# Designing a minibinder against IrtA

The target is the bacterial iron import ATP-binding/permease protein IrtA.

Target sequence: MRGLGAKDHALTVVDKKVLAPHFVQVRMTSPTLLHDLDTGPAAWLRFWFPGEGSHEYQRGYTITHPDRSTGEFNVNFVLHEPAGPGSAWAKRARPGDTVQAMIYGSTTFEVPDQPATGYLLIGDSASIPAIASIIEALPSGAHIECYLEEHNPADHEIPLPEHPGATVYWVPRQGPGSLAAAIPARDYGGWYAWVAPESGSLKALRPRLRNEFGFTKATSYIQAYWVEGKTMGTRRGLGESSD

Starting binder: SVEDMTREEAIKELRKIISELRKDPALIYEMTKEEFKRFLALAELSGTDDKDDLEFLKEILSLRP

Folding the sequences together gives this model.
Amino acid sequence: MRGLGAKDHALTVVDKKVLAPHFVQVRMTSPTLLHDLDTGPAAWLRFWFPGEGSHEYQRGYTITHPDRSTGEFNVNFVLHEPAGPGSAWAKRARPGDTVQAMIYGSTTFEVPDQPATGYLLIGDSASIPAIASIIEALPSGAHIECYLEEHNPADHEIPLPEHPGATVYWVPRQGPGSLAAAIPARDYGGWYAWVAPESGSLKALRPRLRNEFGFTKATSYIQAYWVEGKTMGTRRGLGESSD
Amino acid sequence: SVEDMTREEAIKELRKIISELRKDPALIYEMTKEEFKRFLALAELSGTDDKDDLEFLKEILSLRP
């Protein structure tokens, strides 16, 4: 384990904008973060937010629009109820407030030197910052199909980048299988898939992606970004059921 | 404390934590900052040479929490 990745970075709030009713963008700065972090598309930070018992609990958030000359960057938050520690902190955040973060485990999307036949991007409001940064980084000739699970009607108000090869499909969630059912069956040979939805939706998607469409570890990134119905930041002993 | 542990003690502790995380990976998000730092220190001291455990640790620690 490298000690550098576990270093605490102090982040200071510069500004906060409302981008949609349940979606806020917080501009932050740090004297140290952008020197240590690979800031490619979908880069994220391990934040340590206040939670139960004066303890700090981890939550990952994507950074966008880094500016190395000022040390500034954006972090986008979905505001939900009941609030987890990240949502609760972002709701109350004001200029001058601070939060700690680590770069440990952060990964990025690499734009391939040889273009893929197409890019299948799948997520929801929690992964839109990552998906948007990927779309912005892909060359104008790229073919992009993006499927976004709608968990809140206001999700449609979240700004998405324009890209000449991108089509975005919103998929209302009617159950954990809705997103999986919406992906058209076709030959995805030569495609790359970047997939980061809610955990239940991913469970339904994974057999289609791996078995039906043939995506491999070399041709995909697949991770759930959150778990519906779970509130993080409560203290429980290891091995206790929290569900 | 981890700095007072032998490698063998760290391996034993780490395996207990990995066993819990294999049953419910979401438990890593319920760790306090202190518990997370301890977990990382145990992994470093143990020298994690079990290939299945090493692969699991790499995967879970690279997941966005």

All structures and binding outcomes described here are computed predictions, not measurements.

## T32P

Binder T32 sits in a loop against target H55 and Y57. Proline here is predicted to leave binding about the same, so the starting design remains the running best. P32 rests on the same residues, suggesting that this contact does not need the threonine hydroxyl.

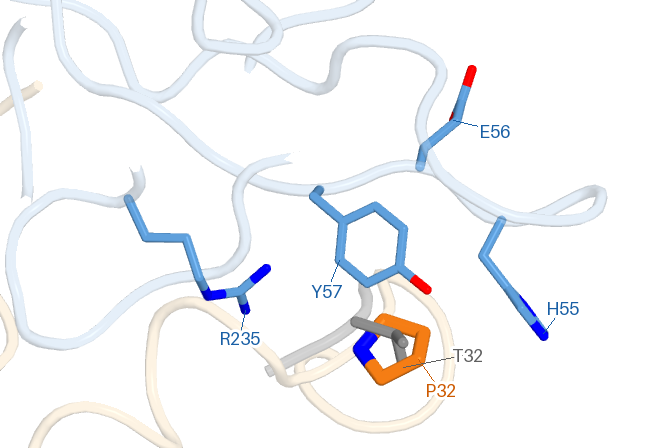
T32P beside target H55, E56, Y57 and R235, with the old side chain gray, the new one orange and target residues blue. These views use one predicted model apiece and draw its polar contacts as dashes; a bond that most other predictions lack is treated as absent in the text.

## L40A

In binder helix 3, L40 lies against target Y104. Trimming it to alanine has no clear effect on predicted binding and is not kept. A40 only grazes target L4, A6 and Y104, but binder F36 now reaches Y104, which may compensate.

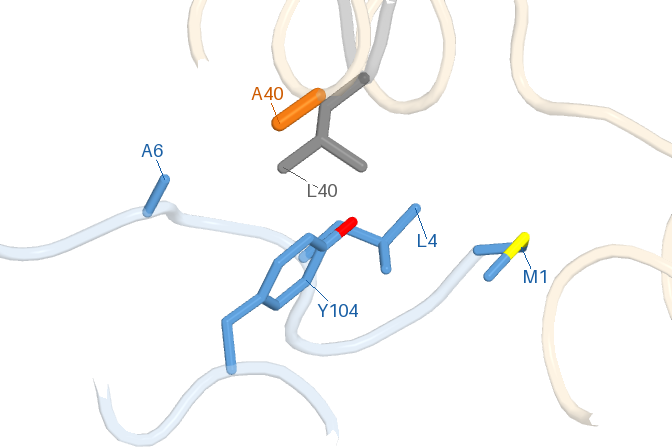
L40A with target M1, L4, A6 and Y104.

## Y29I

Y29, in binder helix 2, brushes target Y57, Q58, Q223 and M232. The isoleucine mutant is predicted to bind much like the running best, which stands. I29 has only a light touch on target Q58; the ring probably contributes little in this pose.

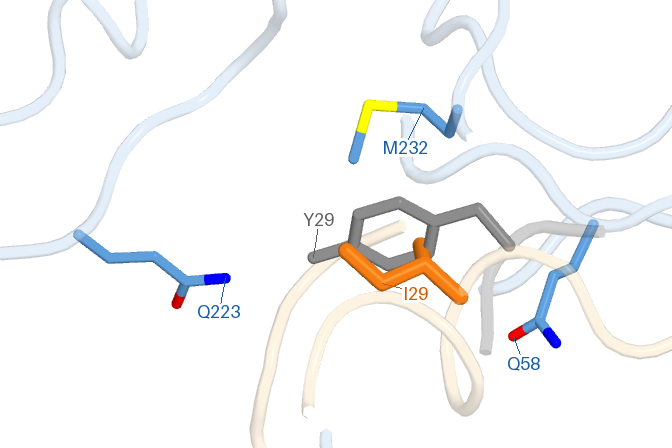
Y29I near target Q58, Q223 and M232.

## K37W

Binder K37, in helix 3, forms a salt bridge with target D8 and leans on M102. Tryptophan is predicted to weaken binding and is dropped. W37 meets target A6 and M102, the salt bridge is gone and the binder shifts, suggesting that the bulky ring is hard to accommodate.

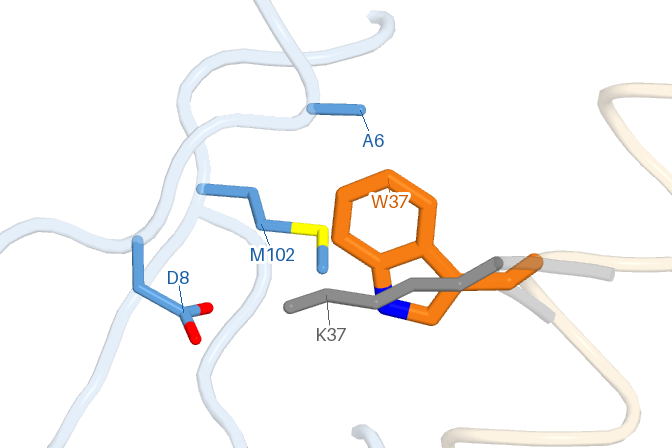
K37W with target A6, D8 and M102.

## K33E

K33, in binder helix 3, makes salt bridges with target D8 and E56, lies against W48 and shares a backbone hydrogen bond with E56. Glutamate is predicted to weaken binding greatly and is discarded. The mutant cannot be placed reliably on the target. A likely cause is repulsion, as an acid replaces the partner of the target's acids.

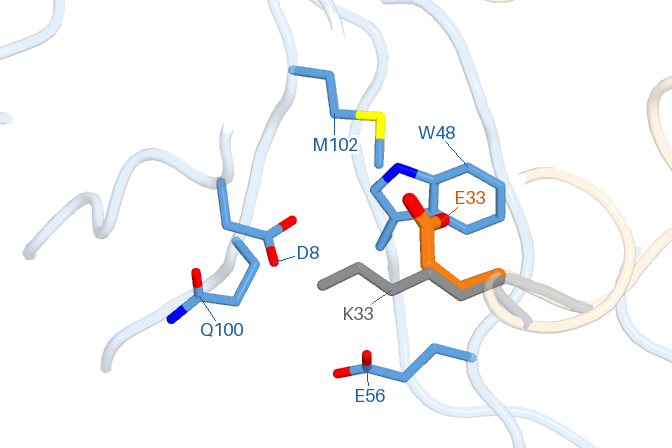
K33E overlaid on the earlier pose, with target D8, W48, E56, Q100 and M102.

## E30Q

Binder E30, in helix 2, pairs with the positive charges of target K230 and R236. Glutamine leaves predicted binding essentially level and is not adopted. Q30 loses the salt bridges and merely skims target Y57, so those charge pairs seem to add little.

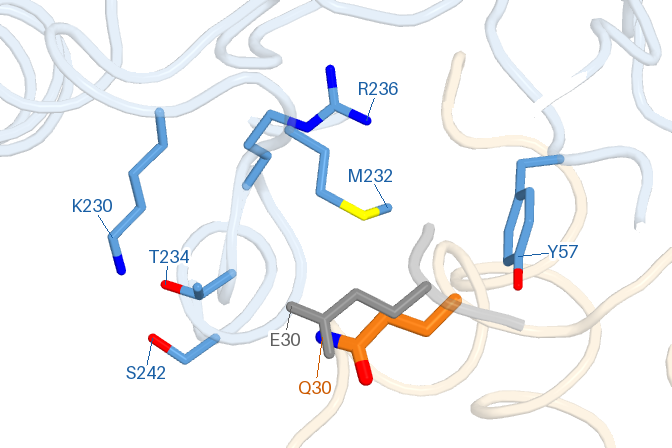
E30Q among target residues including Y57, K230 and R236.

## E35S

From binder helix 3, E35 forms a salt bridge with target R235. The change to serine is predicted to weaken binding, and E35 stays. S35 touches target G239 and E240 instead, while the binder's tail loses contacts with target Q223 and W44. The missing charge pair plausibly matters, though the tail may contribute too.

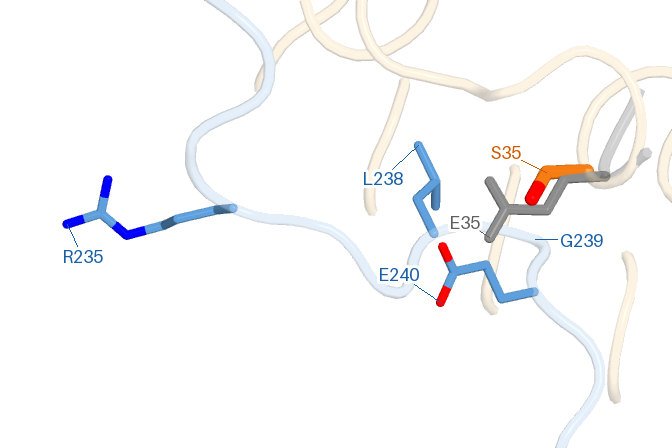
E35S beside target R235, L238, G239 and E240.

## L27N

L27, in binder helix 2, only just reaches target L238. With asparagine, predicted binding is about the same and the running best holds. N27 brushes target R236, apparently trading one marginal contact for another.

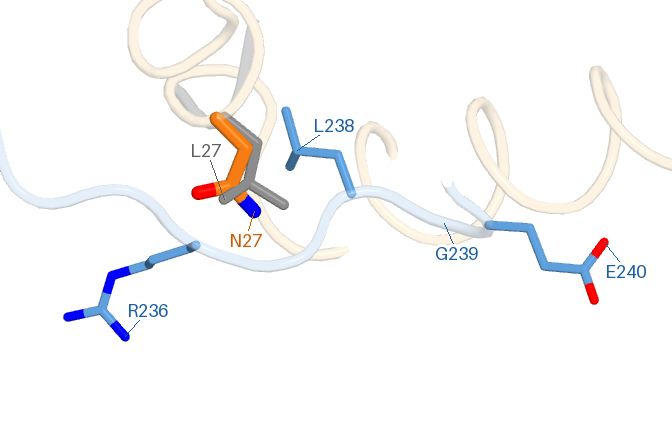
L27N near target R236, L238, G239 and E240.

## L40I

This change swaps binder L40, the helix 3 residue against target Y104, for its isomer. It is predicted to strengthen binding, and the mutant becomes the running best. I40 still meets Y104, now joined by binder F36. Binder Y29 also settles on target R59, and binder E59 pairs with target R206. Since alanine made no clear difference, the benefit may come from isoleucine's branched shape adjusting the surrounding fit, rather than from bulk.

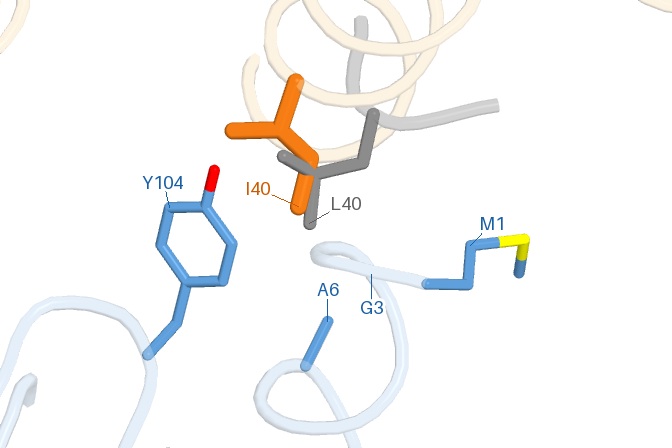
L40I with target M1, G3, A6 and Y104.

## L27S

With I40 in place, binder L27 in helix 2 rests against target R236 and L238. Serine is predicted to weaken binding and is set aside. S27 has no lasting target contact, and binder E35 loses its salt bridge with target R235. Leucine probably has more to lose here than in the asparagine mutant, made when its contact was marginal.

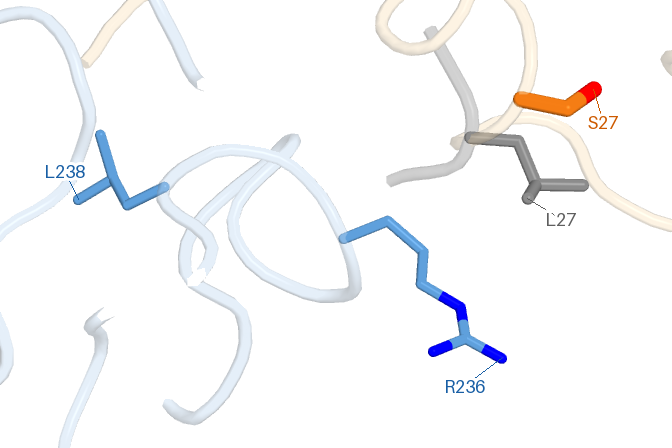
L27S beside target R236 and L238.

## P65G

The binder's last residue, P65, lies against target Y61 in the running best. Replacing it with glycine is predicted to strengthen binding, and the change is carried forward with L40I. Backbone hydrogen bonds now join binder G65 to target Y225 and binder R64 to target G60. Glycine is flexible and has the amide hydrogen that proline lacks, which likely helps the tail pair with the target backbone.

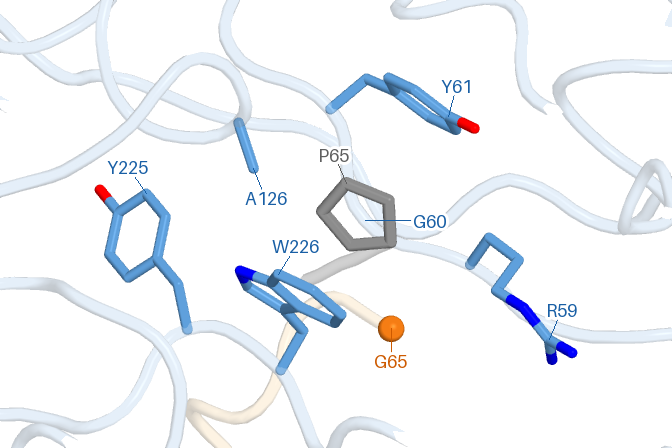
P65G among target residues including G60, Y61 and Y225.

## L45M

L45, in binder helix 3, makes no consistent contact with the target. Methionine is predicted to make little difference and is not kept. M45 also stays clear of the target, the likely reason the swap goes unnoticed.

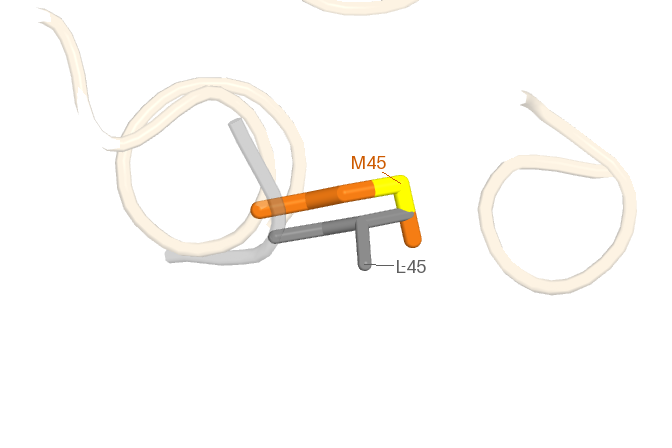
L45M, with no target residue close enough to draw.

## K37E

In the running best, binder K37 in helix 3 touches target M102 but no longer pairs with D8. Reversing its charge is predicted to strengthen binding, so K37E joins L40I and P65G. E37 keeps the M102 contact yet sits near the like charge of D8, so local contacts do not explain the gain. Elsewhere, binder Y29 gains packing and a hydrogen bond with target V227, which may help.

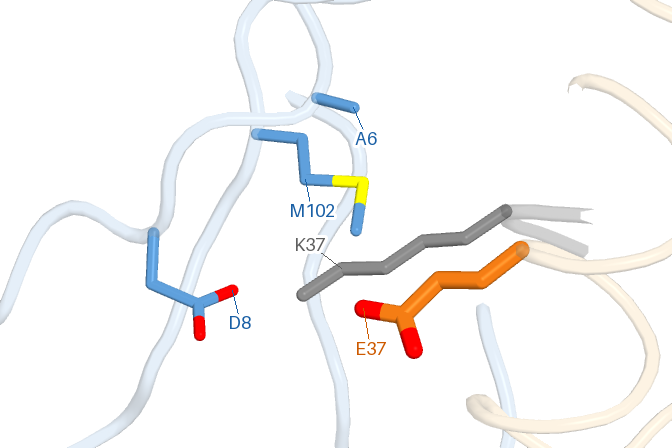
K37E with target A6, D8 and M102.

## G65P

The binder's terminal G65 now shares a backbone hydrogen bond with target G60. Restoring proline is predicted to weaken binding sharply, so glycine stays. P65 returns to target Y61 without that bond, and binder Y29, L63 and R64 lose interactions with target V227, W226 and Y221, respectively. This supports the idea that the tail needs an adaptable backbone.

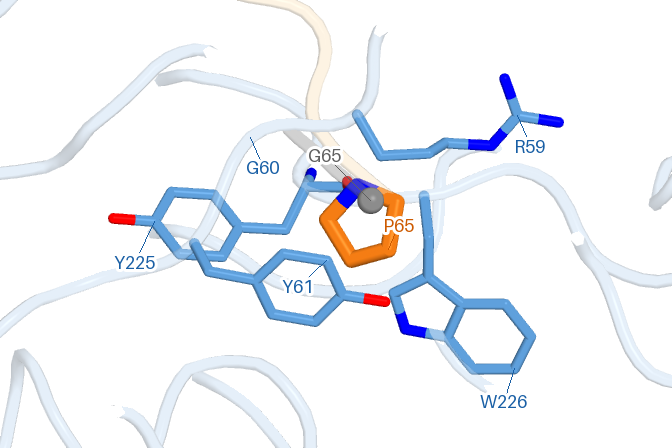
G65P near target R59, G60, Y61, Y225 and W226.

## F36S

Binder F36, in helix 3, nestles among target R46, W48, M102 and Y104. Serine is predicted to leave binding roughly unchanged and is not adopted. S36 retains only W48. Binder K33 regains its salt bridge with target E56, perhaps compensating, but the contacts do not fully explain why losing the ring costs so little.

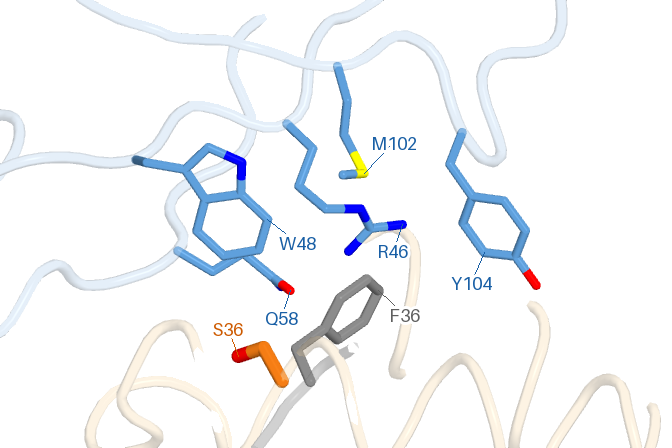
F36S with target R46, W48, Q58, M102 and Y104.

## R38Q

R38, in binder helix 3, grazes target G239. Predicted binding holds steady with glutamine, and the running best is unchanged. Q38 has no stable target contact, suggesting a peripheral position.

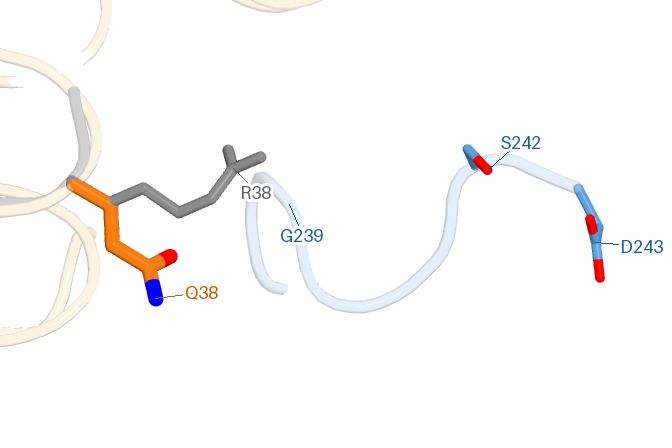
R38Q near target G239, S242 and D243.

## R64F

In the binder's tail, R64 lies against target W44, G60 and Y225, hydrogen bonding to Y221 and, backbone to backbone, to Y225. Phenylalanine is predicted to weaken binding greatly and is rejected. F64 keeps the packing and adds contacts with target Y61 and the G60 backbone, but cannot hydrogen bond to Y221. Binder Y29 also loses its bond to target V227. Extra packing apparently cannot replace arginine's polar end.

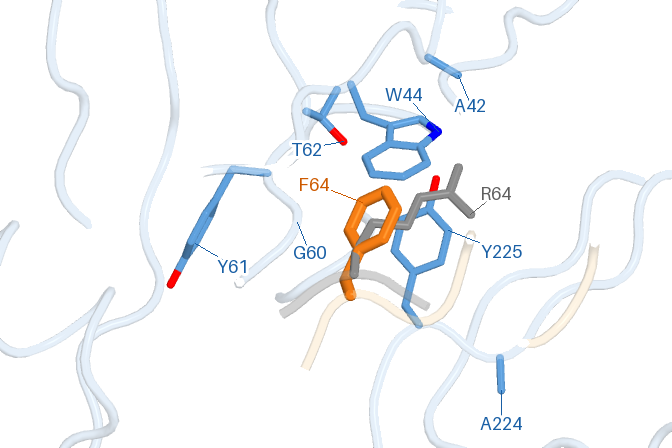
R64F among target residues including W44, G60, Y61 and Y225.

## E30A

Binder E30, in helix 2, now has a salt bridge with target R236 alone. Alanine has no clear effect on predicted binding and is not kept. A30 only skims target Y57, T234, R235 and R236. As with glutamine, the charge appears dispensable.

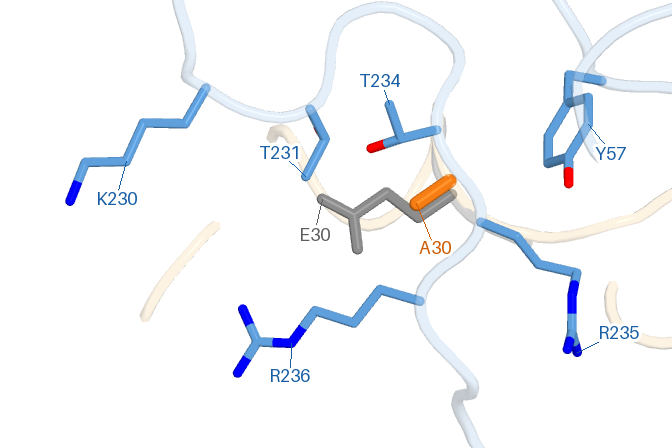
E30A with target Y57, K230, T231, T234, R235 and R236.

## The final design: L40I, P65G and K37E

The best design overall carries these three changes, which together are predicted to strengthen binding greatly over the start, with a confidently modelled interface.

Final binder: SVEDMTREEAIKELRKIISELRKDPALIYEMTKEEFERFIALAELSGTDDKDDLEFLKEILSLRG

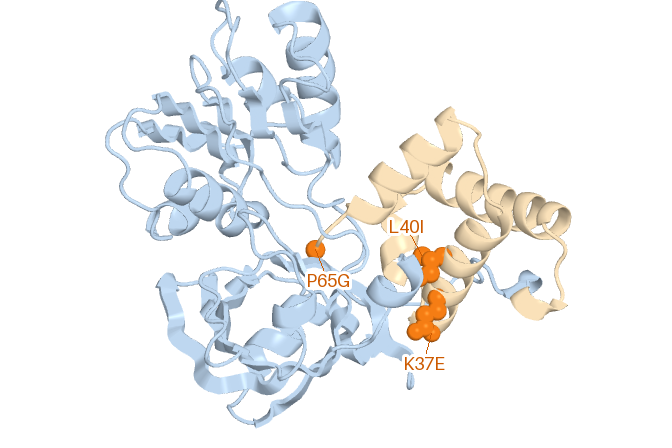
The final complex, with the target pale blue, the binder pale orange and side chains that differ from the start as orange spheres.

## What IrtA wants from a binder

The predictions favor an interface carried by binder helix 3 and the C-terminal tail. In the helix, they favor lysine at 33, facing target D8 and E56, glutamate at 35 for target R235, and isoleucine at 40 against target Y104. At 37, glutamate is preferred for reasons that remain unclear. In helix 2, leucine at 27 appears useful once it rests on target L238.

In the tail, they favor arginine at 64, which combines packing with a hydrogen bond to target Y221, and glycine at 65 for backbone pairing. Not every visible contact is needed: the binder's charge at 30 and ring at 36 can each go at little predicted cost.

The changes to avoid are tryptophan at 37, serine at 27 or 35 and, above all, an acid at 33, phenylalanine at 64 or proline at 65.